# Side-chain changes in a minibinder for a DUF1492 domain-containing protein

The starting design is an 80-residue minibinder that the model cannot place with confidence on its target, a DUF1492 domain-containing protein. All structures and binding outcomes here are predictions, untested by experiment.

Target sequence: MPVEQENDKKKEYLWQYRKAERREQNILEEIQELRADKLFPSVSMDGMPKGSGQADLSDFVALMDELIEKLKEERLCKVKLRMEIDGKIKRMDDTDEADLLRMRYLRGMKWEEVMAKTGYCRAQVNRIHGKALEHFEM

Starting binder sequence: SNVVLIEDGNMKIIAIKFKENVARIYVETKEGDFLFFVLEGDELSVMVLQGDITDEEIEDIMKTPLFQKALAIAKEMVKQ

In silico complex, binder last:
């Protein structure tokens, strides 16, 4: 496999944690929307619940249960990915390369933020990143 | 009934019989926190779904008369 295609596969692997973080946030947003829309039935002016209050609550329970199960699964996936990816980064001999991969792919730092934190210029960050991908073992 | 809604000025609580020996309790606070409790047998667990609520604040909620009422209702639901 060409070096560029191998590096692209390594980036895809490394980004899995940040992608799992995004999926978790999306589920939390769905939960917030469901809570805002359906958590409690409305009450009519005569004091009776508006519509079929029991049916609305049953729908809420079913939908929320699905979202909570997805959330539990995603949170477990996120923890496992972080542990696995960090464990593979730990195998690396070069401390600068390992730290750069953690900053970029686990912490989600932009390259400008990596430069600020390390004190390295763009050219050096690019060089270290290229070497880090080459040395990283999936 | 398998579903009960109770509330006061501070919280809204839904207690639900989910299945044999399992009940669920959802808590919404006036501050916008949203908590998910599962009662399974004698074990009660909690997951924070929304809000920056501390473990101490969760324990305070659990000590409230409204939550204790919801818990008692949930325990009765699962005995059936």
């Amino acid at each position: 496999m060409p070096v560029e295609q191998e590096n692209d596969k390594k980036k895809e692997y490394l980004w899995q944690y940040r992608k799992a973080e995004r999926r978790e946030q999306n589920i939390l947003e769905e939960i917030q929307e469901l809570r805002a829309d359906k958590l409690f039935p409305s009450v009519s002016m005569d004091g009776m619940p508006k519509g079929s209050g029991q049916a609305d609550l049953s729908d809420f329970v079913a939908l929320m249960d699905e979202l909570i199960e997805k959330l539990k699964e995603e949170r477990l996936c996120k923890v496992k990915l972080r542990m696995e990816i960090d464990g593979k980064i730990k195998r690396m001999d070069d401390t600068d390369e390992a730290d750069l991969l953690r900053m970029r792919y686990l912490r989600g730092m932009k390259w400008e933020e990596v430069m600020a934190k390390t004190g390295y210029c763009r050219a050096q960050v690019n060089r270290i990143h290229g070497k880090a991908l080459e040395h990283f073992e999936m | 009934s398998n579903v009960v809604l109770i509330e006061d000025g501070n919280m809204k609580i839904i207690a639900i019989k989910f299945k044999e020996n399992v009940a669920r309790i959802y808590v919404e606070t006036k501050e916008g926190d949203f908590l998910f409790f599962v009662l399974e047998g004698d074990e009660l667990s909690v997951m924070v779904l929304q809000g920056d609520i501390t473990d101490e604040e969760i324990e305070d909620i659990m000590k409230t008369p409204l939550f204790q009422k919801a818990l008692a209702i949930a325990k009765e639901m699962v005995k059936q």

Each variant makes one change to the best design so far, called the incumbent, and is compared with it.

## V38E

With V38E, on strand 4 of the binder, the design is far more likely to bind, by the model. It now adopts a defined pose in which E38 forms a salt bridge with target K72, despite lying near the like-charged target E69. Valine cannot make such a pair, so the charge may help settle the binder, although there is no reliable earlier pose for comparison. This variant becomes the incumbent.

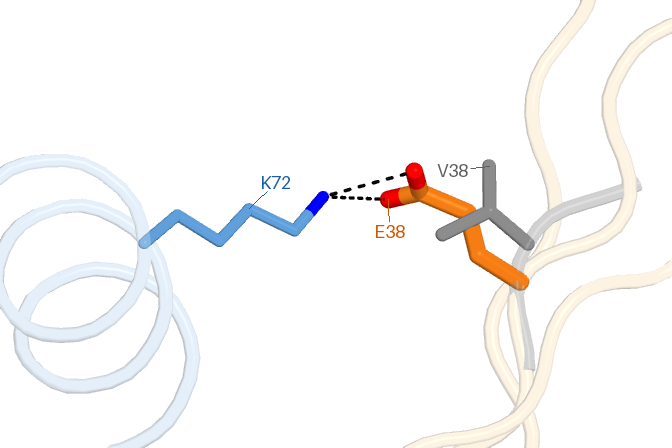
V38E beside target K72, with the old side chain in gray, the new in orange and the target's residues in blue. These views use one predicted model apiece and draw its polar contacts as dashes; some don't hold up in repeat predictions, and the text doesn't count them.

## V48A

Computed binding holds steady with V48A, on strand 5. Valine and alanine both merely graze target R75, so there is little packing to lose. A hydrogen bond from binder Q50 to target R35 disappears at no evident cost. The incumbent keeps V48.

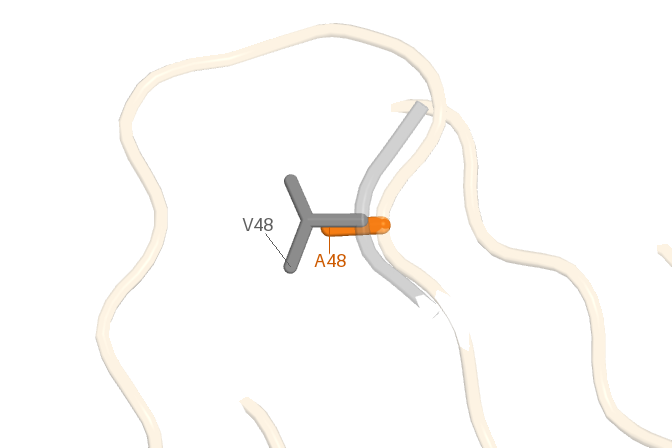
V48A, with no target residue near enough to draw.

## Q50S

The calculation is indifferent to Q50S, farther along strand 5. Glutamine hydrogen-bonds to target Q32 and R35 and rests against Q32, whereas the shorter serine hardly reaches either. These polar contacts seem to add little, perhaps because water can replace them. Q50 stays.

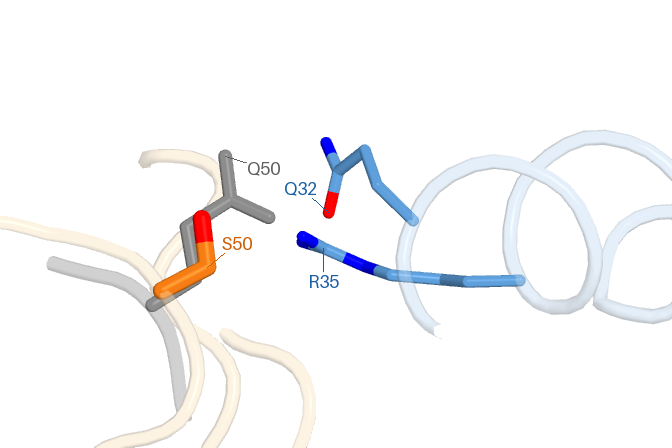
Q50S with target Q32 and R35.

## L49V

L49V, also on strand 5, sends computed binding sharply up. Leucine packs against target I68 alone, while valine meets both I31 and I68, and its backbone hydrogen-bonds to target R75. Its binder neighbors gain hydrogen bonds too, from the V48 backbone to target R75 and from Q50 to the backbone of target L28.

The smaller side chain probably lets the whole strand settle closer to the target's helices. The new incumbent carries V38E and L49V.

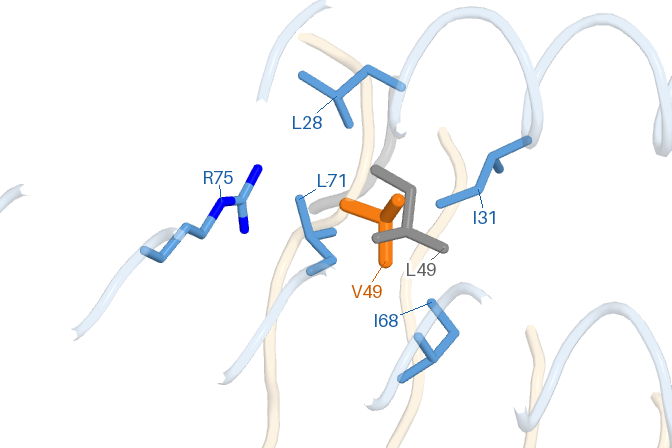
L49V among target L28, I31, I68, L71 and R75.

## Q50K

Q50K is disfavored by the calculation. Lysine lies against target Q32 but gives up glutamine's hydrogen bonds to target R35 and the L28 backbone. Binder V49 also loses target I68, and binder L5 loses target F40. Since serine was tolerated here, albeit before L49V, the cause may lie less in the missing bonds than in a positive charge near target R35 unsettling the strand. The incumbent stands.

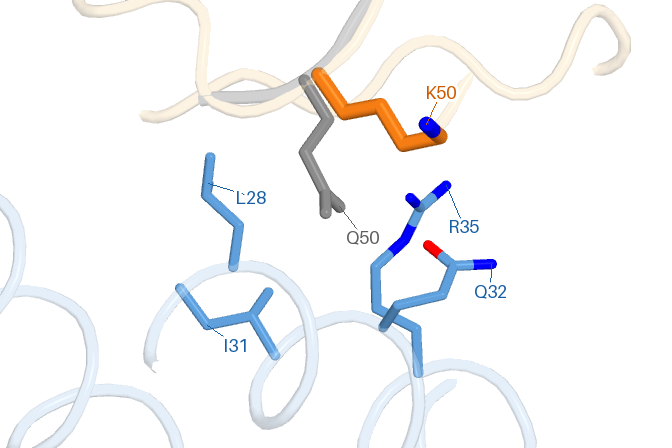
Q50K with target L28, I31, Q32 and R35.

## R24Q

On strand 3, R24Q leaves the design about as likely to bind, by the model. Arginine forms salt bridges with target D65 and E69 but also sits near the positive target K72, so attraction and repulsion may partly cancel. Glutamine makes no lasting target contact. Elsewhere, binder Y26 loses its hydrogen bond to target D65, while binder V3 and M47 gain packing against target V61 and I68, respectively. R24 is retained.

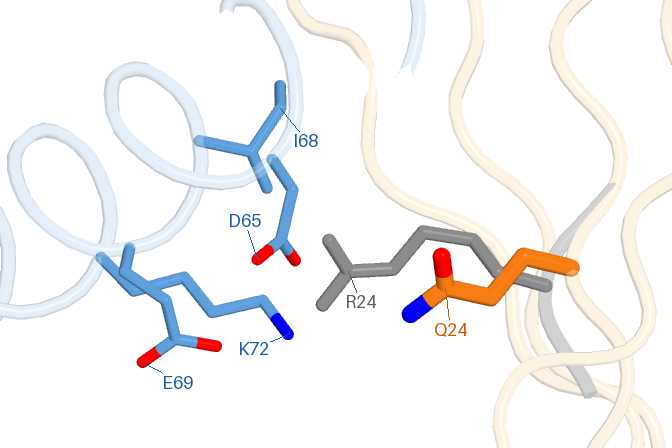
R24Q opposite target D65, I68, E69 and K72.

## R24E

Reversing the charge with R24E makes no appreciable difference to computed binding. The salt bridges give way to a like-charge approach to target D65, binder F18 loses target E69, and binder M47 gains target I68. Charge pairing alone would suggest a penalty, so this position appears to contribute little overall. The change is not kept.

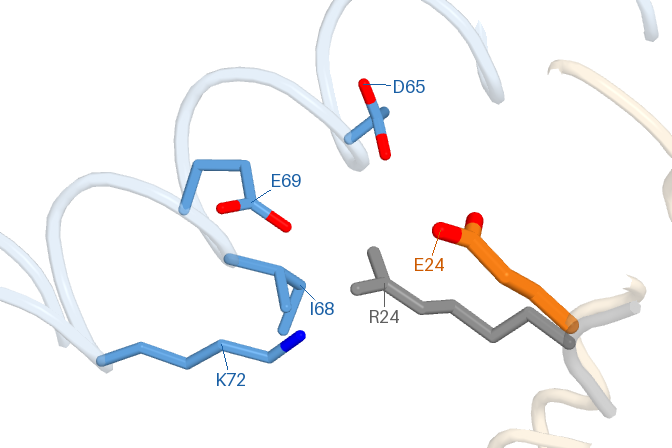
R24E near target D65, I68, E69 and K72.

## V48M

V48M makes the design far less likely to bind, by the model. Valine contributes a backbone hydrogen bond to target R75, whereas methionine reaches into the hydrophobic patch of target L28, I31, I68 and L71. The bond to R75 passes to binder M47, binder V49 loses target I31 and I68, and binder Y26 also loses I68.

Methionine seems to take its neighbor's place and shift strand 5, gaining contacts at the expense of the wider interface. V48 remains.

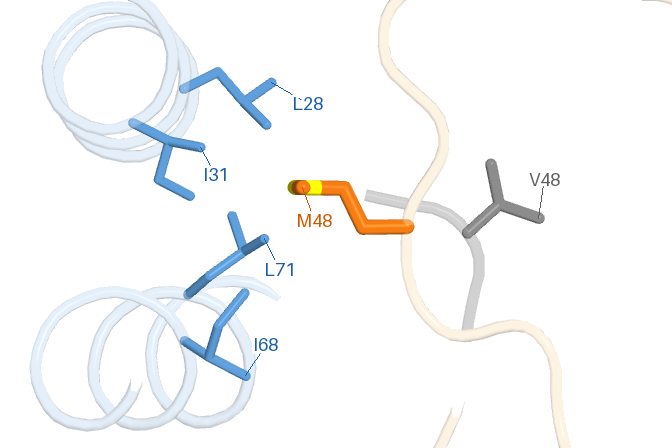
V48M with target L28, I31, I68 and L71.

## V49D

Computed binding goes down steeply with V49D. Valine's packing against target I31 and I68 and its backbone bond to target R75 are gone, and aspartate only brushes target L28, I31 and R35. A carboxylate is costly to strip of water, which probably keeps it out of this nonpolar site. The incumbent keeps valine.

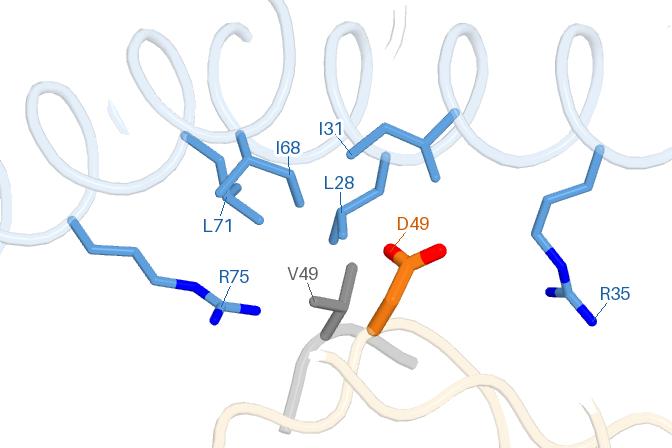
V49D amid target L28, I31, R35, I68, L71 and R75.

## V49I

The calculation disfavors V49I. Isoleucine preserves the packing against target I31 and I68 and the backbone bond to target R75, and binder M47 even gains contact with target L71 and R75. The contacts therefore do not explain the decline. Taken with the leucine result, it suggests that the site has little room for anything larger than valine, which stays.

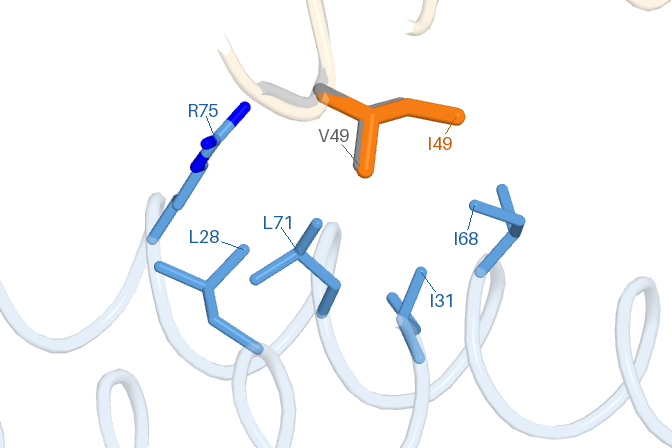
V49I facing target L28, I31, I68, L71 and R75.

## F36M

F36M, on strand 4, is neither favored nor disfavored by the calculation. Phenylalanine presses against target I68, which methionine only skims. New packing by binder M47 against target L71 and R75, and by binder Q50 against target L28, may compensate. Binder E38 loses both its salt bridge to target K72 and its proximity to target E69, so that bridge is apparently dispensable in this setting. F36 is kept.

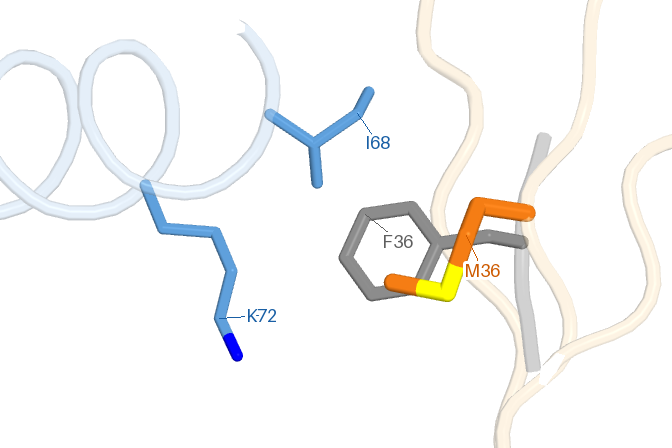
F36M beside target I68 and K72.

## R24Y

With R24Y, computed binding is again about level. Tyrosine makes only glancing contact with target D65 and E69, arginine's salt-bridge partners. Among other shifts, binder L5 and I14 lose target F40, while binder V3, M47 and Q50 gain packing. Position 24 thus tolerates positive, negative, neutral polar and aromatic side chains. The incumbent is unchanged.

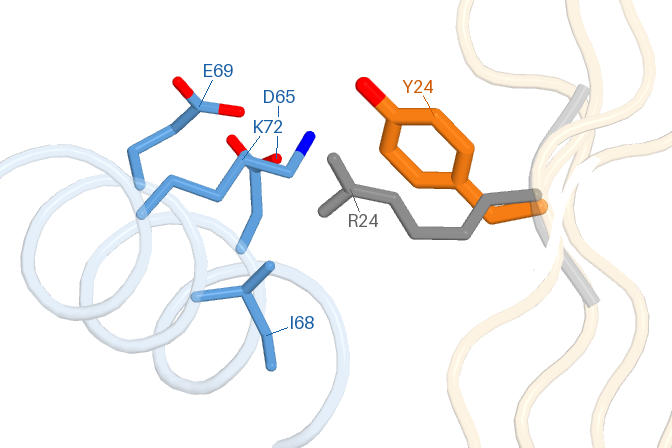
R24Y with target D65, I68, E69 and K72.

## Y26K

Y26K, on strand 3, yields a variant less likely to bind, by the model. Like tyrosine, lysine lies against target M64 and I68, and it replaces the hydrogen bond to target D65 with a salt bridge. However, binder I14 loses target L57, and binder F18 loses target D65 and E69. The rigid ring may support the surrounding packing better than a flexible chain does. Y26 stays.

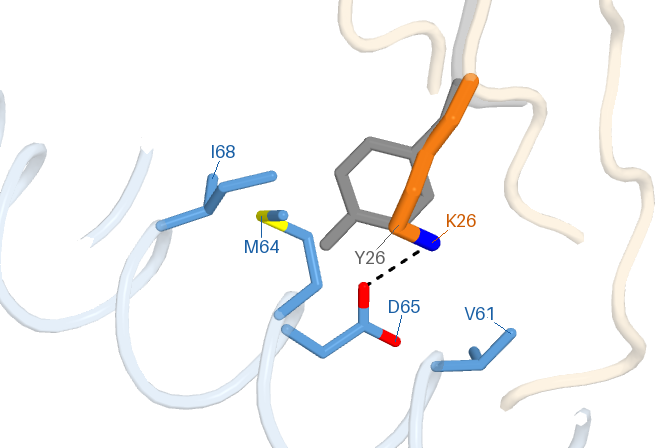
Y26K alongside target V61, M64, D65 and I68.

## F34D

Computed binding goes down with F34D, on strand 4. Phenylalanine spans target I31, R35 and M64, while aspartate keeps only R35, with which it forms a salt bridge. Also lost are the backbone hydrogen bond from binder G32 to target R35 and the bridge from binder E38 to target K72. The new charge pair, even with added contact between binder E7 and target V43, seems a poor trade for the ring's hydrophobic coverage. The incumbent retains F34.

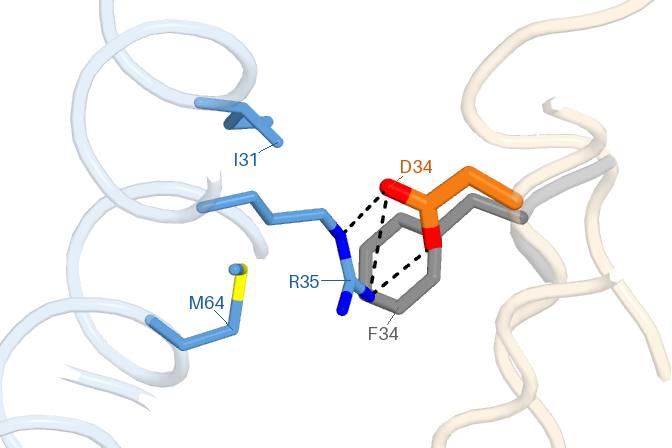
F34D with target I31, R35 and M64.

## S1Q

S1Q, in the loop at the binder's N-terminus, leaves computed binding essentially unchanged. Serine and glutamine alike scarcely reach target Q54, as befits a position at the edge of the interface. The change is not carried forward.

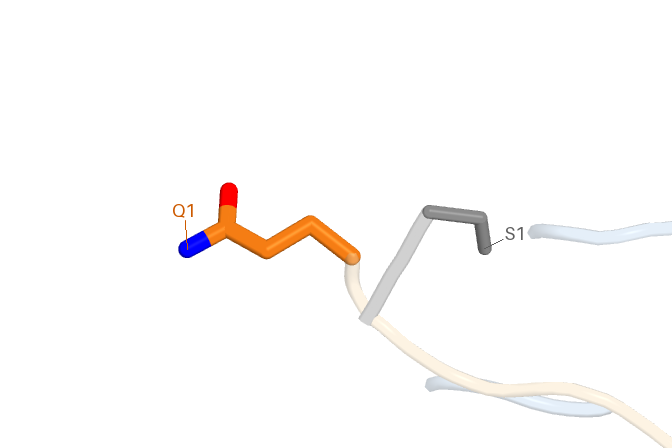
S1Q, with the old binder laid onto the new pose and no target residue near enough to draw.

## Y26E

Y26E is strongly disfavored by the calculation, which can no longer place the binder reliably. There are no new contacts to interpret, but in the incumbent's pose glutamate would remove the ring from target M64 and I68 and put a negative charge beside target D65. That would fit the milder penalty for lysine, whose charge complements D65. Tyrosine is retained.

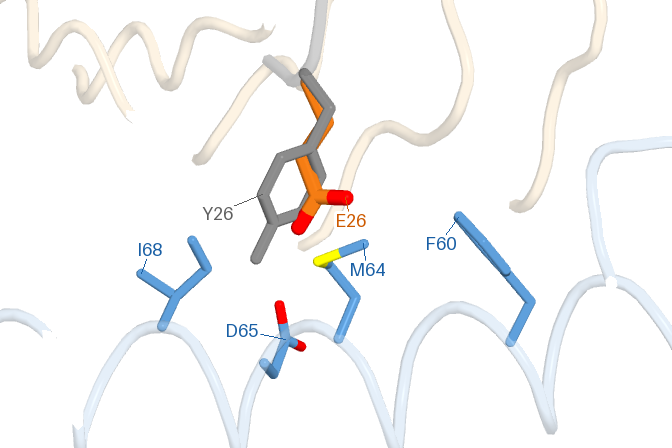
The Y26E variant laid onto the earlier design's pose, with target F60, M64, D65 and I68.

## The final design: V38E with L49V

The best design combines V38E and L49V. It has a confidently predicted interface and is far more likely to bind than the start, by the model.

Final binder sequence: SNVVLIEDGNMKIIAIKFKENVARIYVETKEGDFLFFELEGDELSVMVVQGDITDEEIEDIMKTPLFQKALAIAKEMVKQ

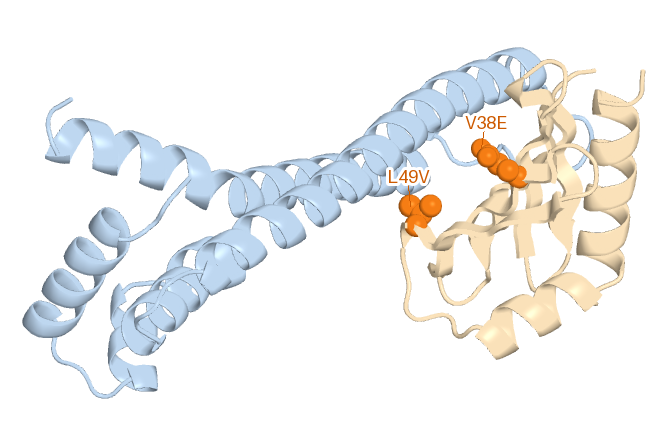
The whole final complex, with the target in pale blue, the binder in pale orange and the changed side chains, E38 and V49, as orange spheres.

## What this target wants from a binder

The predictions favor a sheet that covers the hydrophobic face of the target's helices, especially I31, M64 and I68. Binder position 49 does best with small, nonpolar valine, with the strand 5 backbone hydrogen-bonding to target R75. Position 26 favors tyrosine, which combines packing with a hydrogen bond to target D65, and position 34 favors phenylalanine over aspartate. At position 38, near target K72, glutamate is much preferred to valine.

Binder positions 1, 24 and 36 tolerate the replacements tried, as do 48 with alanine and 50 with serine. Strands 1 and 2 add packing against target F40, L57, F60 and V61, though no variant tests it directly.

The calculation argues against acidic residues at binder positions 26, 34 and 49, lysine at 26 or 50, and side chains larger than valine at 48 or 49. An added salt bridge or hydrophobic contact is not predicted to help when it displaces the packing at the center of the interface.